Target, thioredoxin from Thermosphaera aggregans: MYELNSREEFERALTANELVIIEYYYPGSKESSILSETIKELEKHIDPNIFVCKVNALREDITGEKLSPTPLIRVYYKGAMIFEQKGVFENLDLNVQVLRRGIRSTLASKGVKIRV

Starting antibody Fv, numbered sequentially along each chain: VH: EVQLVESGAEVKKPGASVKVSCKASGYTFTDYNMHWVRQAPGQRLEWMGWISTLSGNTKYSQKFQDRVTITRDTSASTAYMELSSLRSEDTAIYYCARLEHYYESEFTSKIVYALFYWGQGTLVTVSS VL: QSALTQPASVSGSPGQSITISCTGTSSDIGRYDYVSWFQQHPGKAPKLMLYDVSKRPSGVSSRFSGSKSGNTASLTISGLQAEDEADYYCSSRDLDFIIVFGGGTKLTVL

All structures and binding effects here are model predictions, and experiments might show something different.

## Design 1: light F97R

Light Phe97, in CDR-L3, lay against the target's Lys30, Glu31, Ile34, Val88 and Glu90. Replacing it with arginine was expected to reduce affinity sharply. Arg97 only grazed target Ile34 and Glu90, and heavy Lys59 lost its salt bridge to Glu90. Despite the nearby glutamates, this patch seemed to suit a broad, nonpolar ring better than a positive charge.

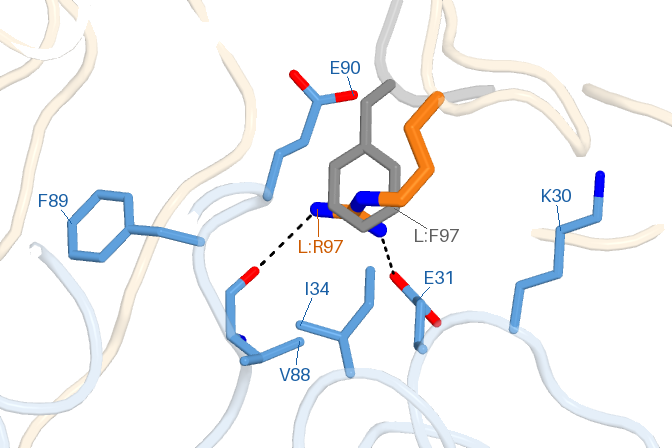
Light F97R by target Lys30, Glu31, Ile34, Val88 and Glu90, with the old side chain gray, the new one orange and the target's residues blue. Only one of the repeated predictions is pictured each time, with dashes for its possible hydrogen bonds; some don't hold up in repeat predictions, and the text doesn't count them.

## Design 2: heavy I111R

Heavy Ile111, in CDR-H3, formed a backbone hydrogen bond with target Lys86 and rested on the Gly87–Phe89 loop. Arginine here was expected to reduce affinity. It kept those contacts, hydrogen-bonded to target Gln85 and reached Val98. The extra contacts probably could not repay the cost of pulling a charge out of water into a largely nonpolar site.

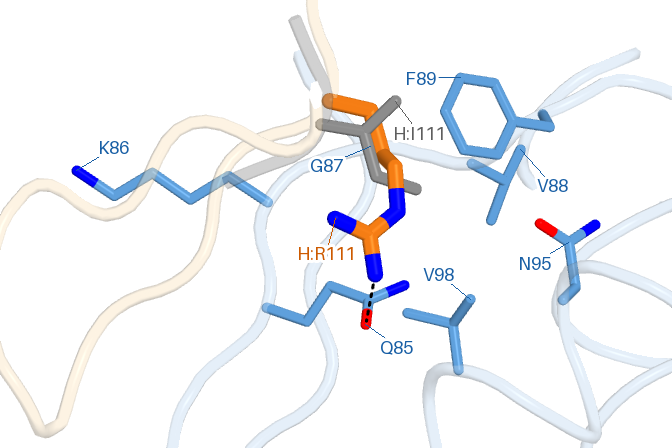
Heavy I111R beside target Gln85 through Phe89, Asn95 and Val98.

## Design 3: heavy S109L+I111G

Heavy Ser109 touched target Phe83 and Gln85 and paired its backbone with Glu84 and Lys86, while heavy Ile111 covered the adjoining loop. Together, these mutations were expected to reduce affinity. The backbone bonds at both positions survived, but Leu109 lost target Gln85 and Gly111 left the loop uncovered. Either loss could have mattered, as could glycine's added flexibility.

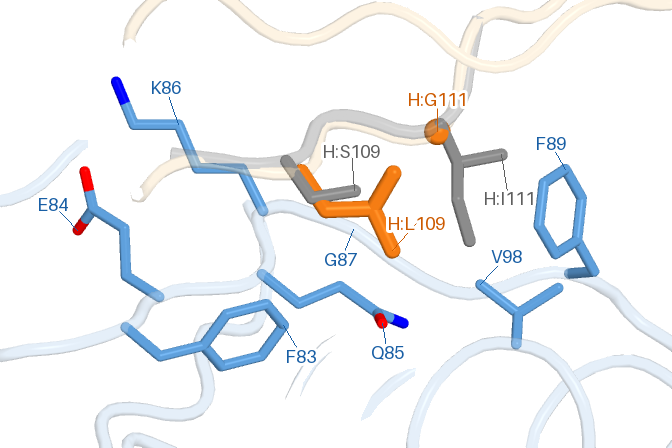
Heavy S109L+I111G along target Phe83 through Gly87, with Phe89 and Val98.

## Design 4: heavy N33Y+S55N

Heavy Asn33, in CDR-H1, hydrogen-bonded to target Asn91, and heavy Ser55, in CDR-H2, to Asp93. The expected effect was reduced affinity. Tyr33 met target Phe89, Asn91 and Leu94, and Asn55 bonded to Asn91 and Asp93. However, heavy Thr30, Trp50 and Ser52 all lost contacts, suggesting that the larger residues disturbed a closely fitted polar network.

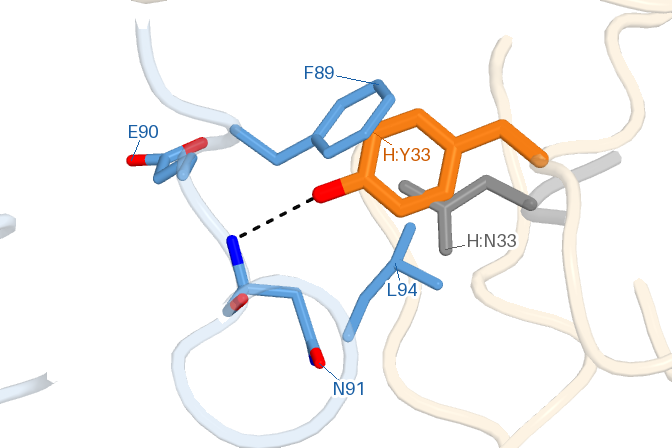
Heavy N33Y near target Phe89, Glu90, Asn91 and Leu94.

## Design 5: heavy N33T+H101F

This design paired another replacement for heavy Asn33, the partner of target Asn91, with one for heavy His101, which lay against target Phe89 and Val98. It was expected to reduce affinity. Phe101 kept the histidine's contacts, whereas Thr33 lost the hydrogen bond and only brushed target Leu94. That missing bond was a plausible cause, though neither mutation was tested alone.

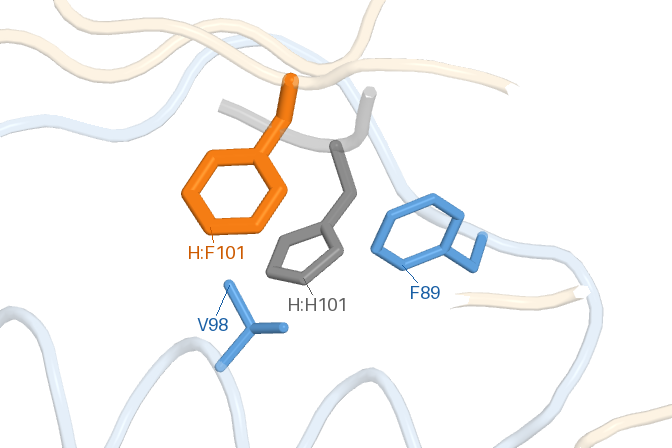
Heavy H101F beside target Phe89 and Val98.

## Design 6: heavy Y32M+Y113F

Heavy Tyr32 made only glancing contact with target Leu94, and heavy Tyr113 hydrogen-bonded to the backbone of target Val88. The pair was expected to enhance affinity, and this design became the parent.

Met32 settled against target Phe89, which light Phe97 now also reached, although heavy His101 lost it. Phe113, lacking the hydroxyl, only skimmed target Val88 and Phe89. Better nonpolar packing around Phe89 may have outweighed the lost hydrogen bonds, including one from heavy Asp31 to target Gln97, but the credit could not be divided between the mutations.

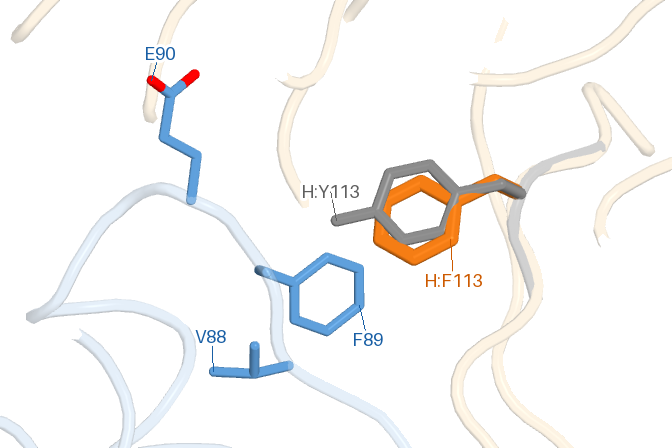
Heavy Y113F beside target Val88, Phe89 and Glu90.

## Design 7: light Y34F+D96A

Light Tyr34 grazed target Gly87, and light Asp96 grazed Lys30 and Glu90. Affinity was expected to stay about the same, so the parent was kept. Both replacements remained peripheral. Heavy Trp50 gained a hydrogen bond to target Glu90 while light Phe97 lost Val88 and Phe89, shifts that may have offset each other.

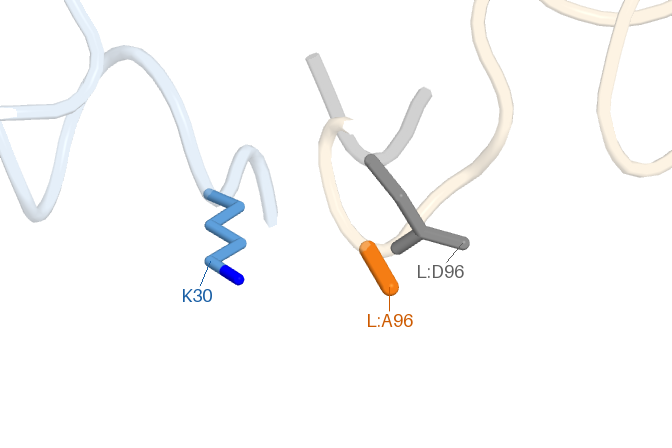
Light D96A near target Lys30.

## Design 8: heavy T108P+F113Y

Heavy Thr108 hydrogen-bonded to target Glu84 and leaned on Glu84 and Lys86, while heavy Phe113 lightly touched Val88 and Phe89. This combination was expected to reduce affinity. Tyr113 recovered its bond to the target's Val88 backbone, but Pro108 hardly met Glu84, and a salt bridge from heavy Glu104 to target Lys86 disappeared. Proline, rigid and without a hydrogen-bond donor, probably fitted poorly alongside the target's strand.

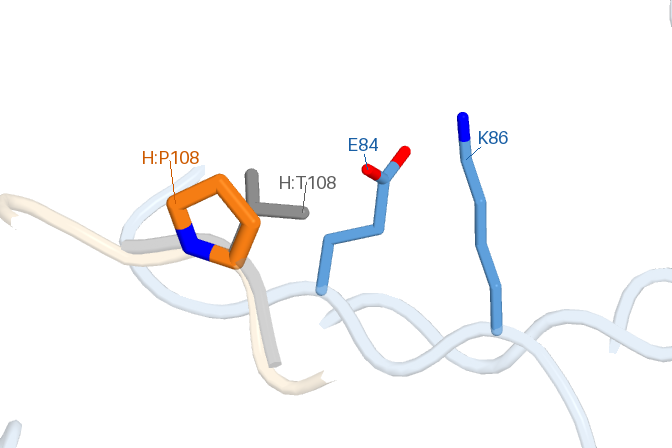
Heavy T108P beside target Glu84 and Lys86.

## Design 9: heavy T30N+S52H

Heavy Thr30 bonded through its backbone to target Gln97, and heavy Ser52 hydrogen-bonded to target Asp93. Reduced affinity was expected from the pair. Asn30 kept the backbone bond, and His52 touched target Asn91, Asp93 and Leu94 and bonded to Gln97. Yet Asp93 lost its bonds to heavy positions 52 and 55 and its contact with heavy Leu54. A new bond from heavy Asn57 to Asp93 apparently did not compensate.

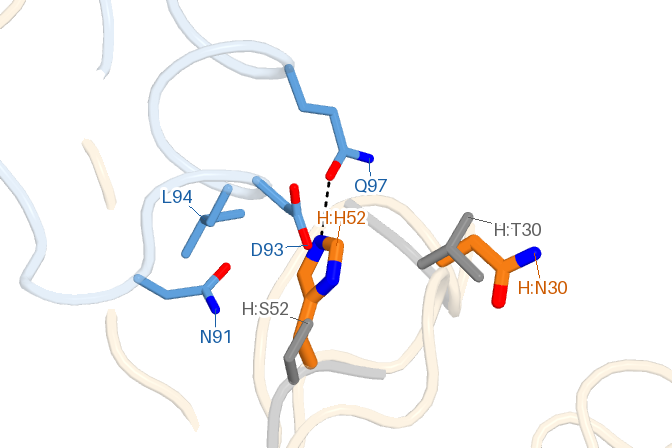
Heavy T30N+S52H near target Asn91, Asp93, Leu94 and Gln97.

## Design 10: heavy H101F+F113Y

In the parent, heavy His101 rested on target Val98, and heavy Phe113 skimmed Val88 and Phe89. Swapping both was expected to leave affinity essentially unchanged, and neither mutation was carried forward. Phe101 added contact with target Gln85, and Tyr113 again bonded to the Val88 backbone. Unless their effects cancelled, both seemed tolerated, which pointed toward N33T in design 5 and T108P in design 8 as the costly mutations.

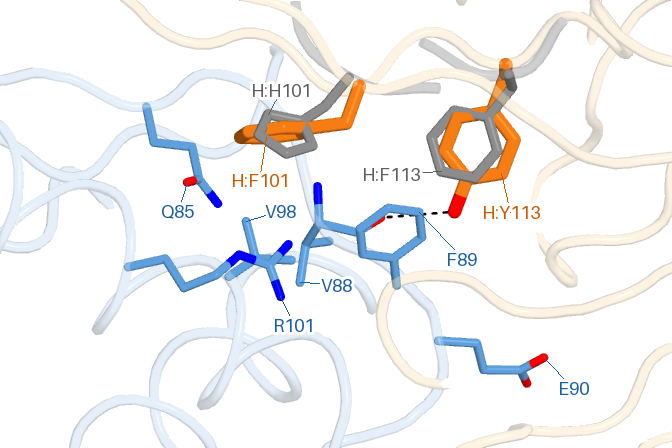
Heavy H101F+F113Y near target Gln85, Val88, Phe89, Glu90, Val98 and Arg101.

## Design 11: heavy M32H+I111F

Heavy Met32 and Ile111 both touched target Phe89, with Ile111 also covering Gly87 and Val88. Changing them together was expected to reduce affinity greatly. His32 made no lasting target contact. Phe111 spread further, to target Gln85, Asn95 and Val98, but heavy Thr108 lost its bond to Glu84. The ring may have been too bulky, and losing methionine's packing may have added to the cost.

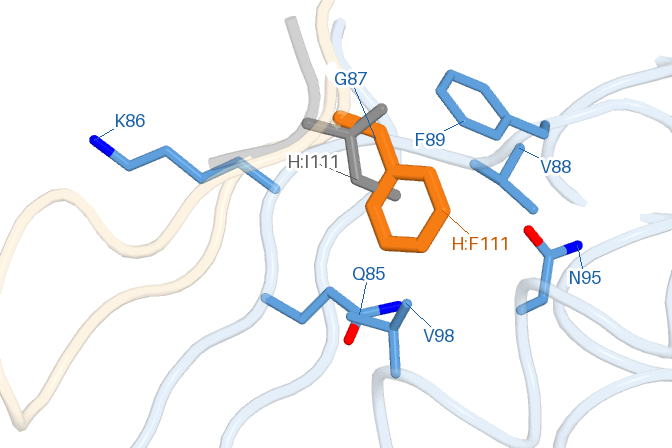
Heavy I111F beside target Gln85 through Phe89, Asn95 and Val98.

## Design 12: heavy I111E + light F97I

Heavy Ile111 and light Phe97 shared target Val88 and Phe89, and Phe97 also spanned Lys30, Glu31, Ile34 and Glu90. A large reduction in affinity was expected. Glu111 lost the backbone bond to target Lys86 and sat near the like-charged Glu90, while Ile97 retained only Glu31. Heavy Met32 lost Phe89, and heavy Lys59 its salt bridge. Charge repulsion and lost nonpolar coverage probably both contributed.

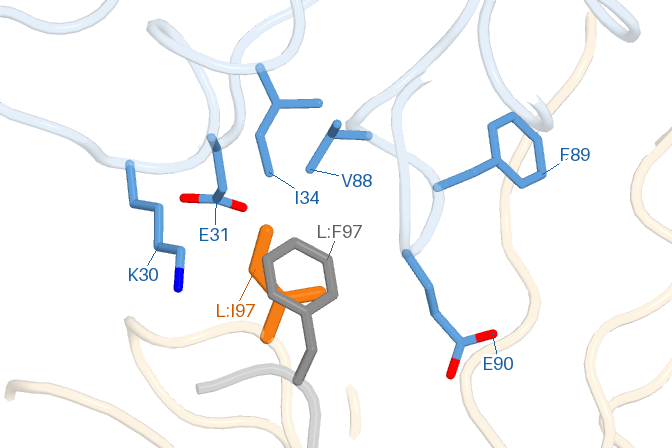
Light F97I near target Lys30, Glu31, Ile34, Val88, Phe89 and Glu90.

## Design 13: heavy D31N

Heavy Asp31 formed a salt bridge with Arg101 on a target helix. Its neutral counterpart, asparagine, was expected to make little difference to affinity, so the parent stayed. Asn31 still lay against target Arg101 and hydrogen-bonded to it, suggesting that a polar partner was enough here.

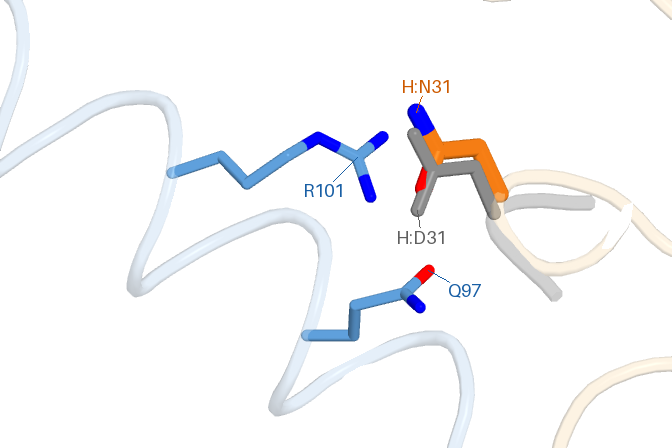
Heavy D31N near target Gln97 and Arg101.

## Design 14: heavy S109Q

Heavy Ser109 sat against target Phe83 and Gln85, its backbone paired with Glu84 and Lys86. Glutamine was expected to enhance affinity, and it joined heavy Y32M+Y113F in the new parent. Gln109 preserved these contacts and added hydrogen bonds to target Gln85 and the backbone of Val98. Its longer, polar side chain apparently bridged the target's strand and helix, with an amide that serine and leucine both lacked.

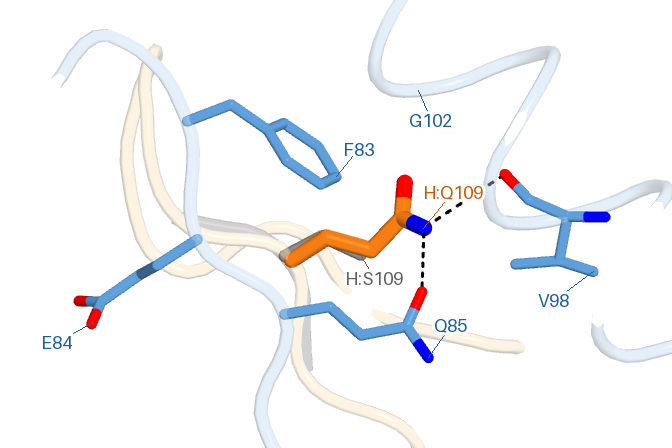
Heavy S109Q among target Phe83, Glu84, Gln85, Val98 and Gly102.

## Design 15: light R31V+Y34I

In CDR-L1, light Arg31 had no persistent target contact, and light Tyr34 only brushed target Gly87. The mutations were expected to reduce affinity, and were not kept. Neither new residue held contact with the target, and heavy Lys59 ended up near the like-charged target Lys30. The contacts offered no clear explanation.

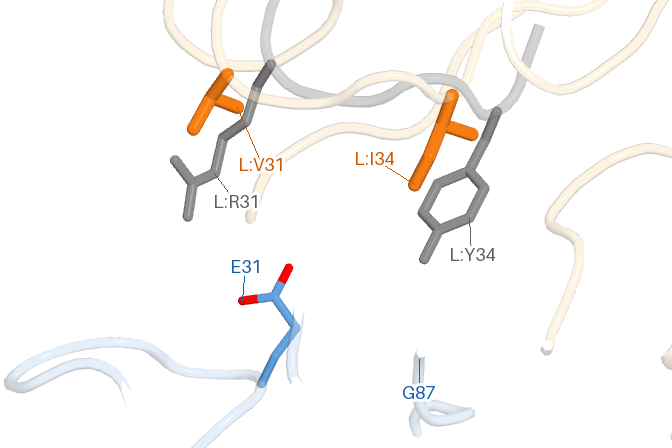
Light R31V+Y34I with target Glu31 and Gly87.

## What this target wants

Design 14 was the best overall. With heavy Y32M+S109Q+Y113F, it was expected to enhance affinity greatly over the starting antibody, and its interface was predicted with confidence.

Final sequence: VH: EVQLVESGAEVKKPGASVKVSCKASGYTFTDMNMHWVRQAPGQRLEWMGWISTLSGNTKYSQKFQDRVTITRDTSASTAYMELSSLRSEDTAIYYCARLEHYYESEFTQKIVFALFYWGQGTLVTVSS VL: QSALTQPASVSGSPGQSITISCTGTSSDIGRYDYVSWFQQHPGKAPKLMLYDVSKRPSGVSSRFSGSKSGNTASLTISGLQAEDEADYYCSSRDLDFIIVFGGGTKLTVL

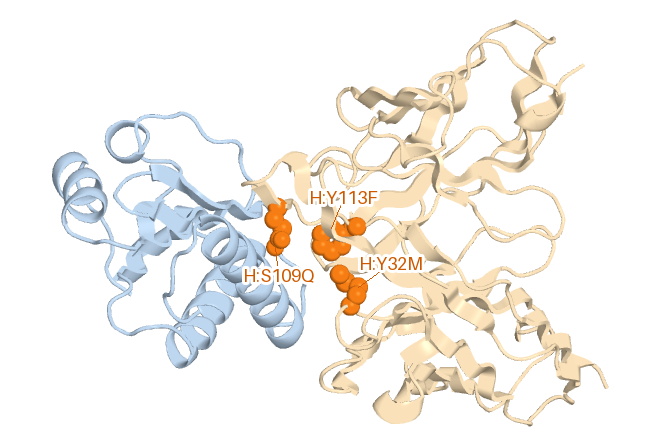
The final complex, with the target pale blue, the binder pale orange and the side chains that differ from the start as orange spheres.

The predictions favored a CDR-H3 that paired its backbone with target Glu84 and Lys86, with a hydrogen-bonding threonine at heavy 108 and a long, neutral, polar glutamine at heavy 109. Around target Val88 and Phe89, they favored nonpolar side chains of the right shape: isoleucine at heavy 111, phenylalanine at light 97, and methionine at heavy 32, introduced together with phenylalanine at heavy 113.

Near target Asn91 and Asp93, they favored keeping the small polar heavy Asn33, Ser52 and Ser55. Salt bridges from heavy Lys59 to target Glu90 and from light Arg93 to target Glu31 also remained in the best design, while heavy 31 accepted a neutral amide.

The predictions disfavored arginine at heavy 111 or light 97 and, within paired mutations, proline at heavy 108, glycine, glutamate or phenylalanine at heavy 111, and bulky rings at heavy 33 or 52. Extra contacts tended not to help when they buried a charge or displaced existing hydrogen bonds.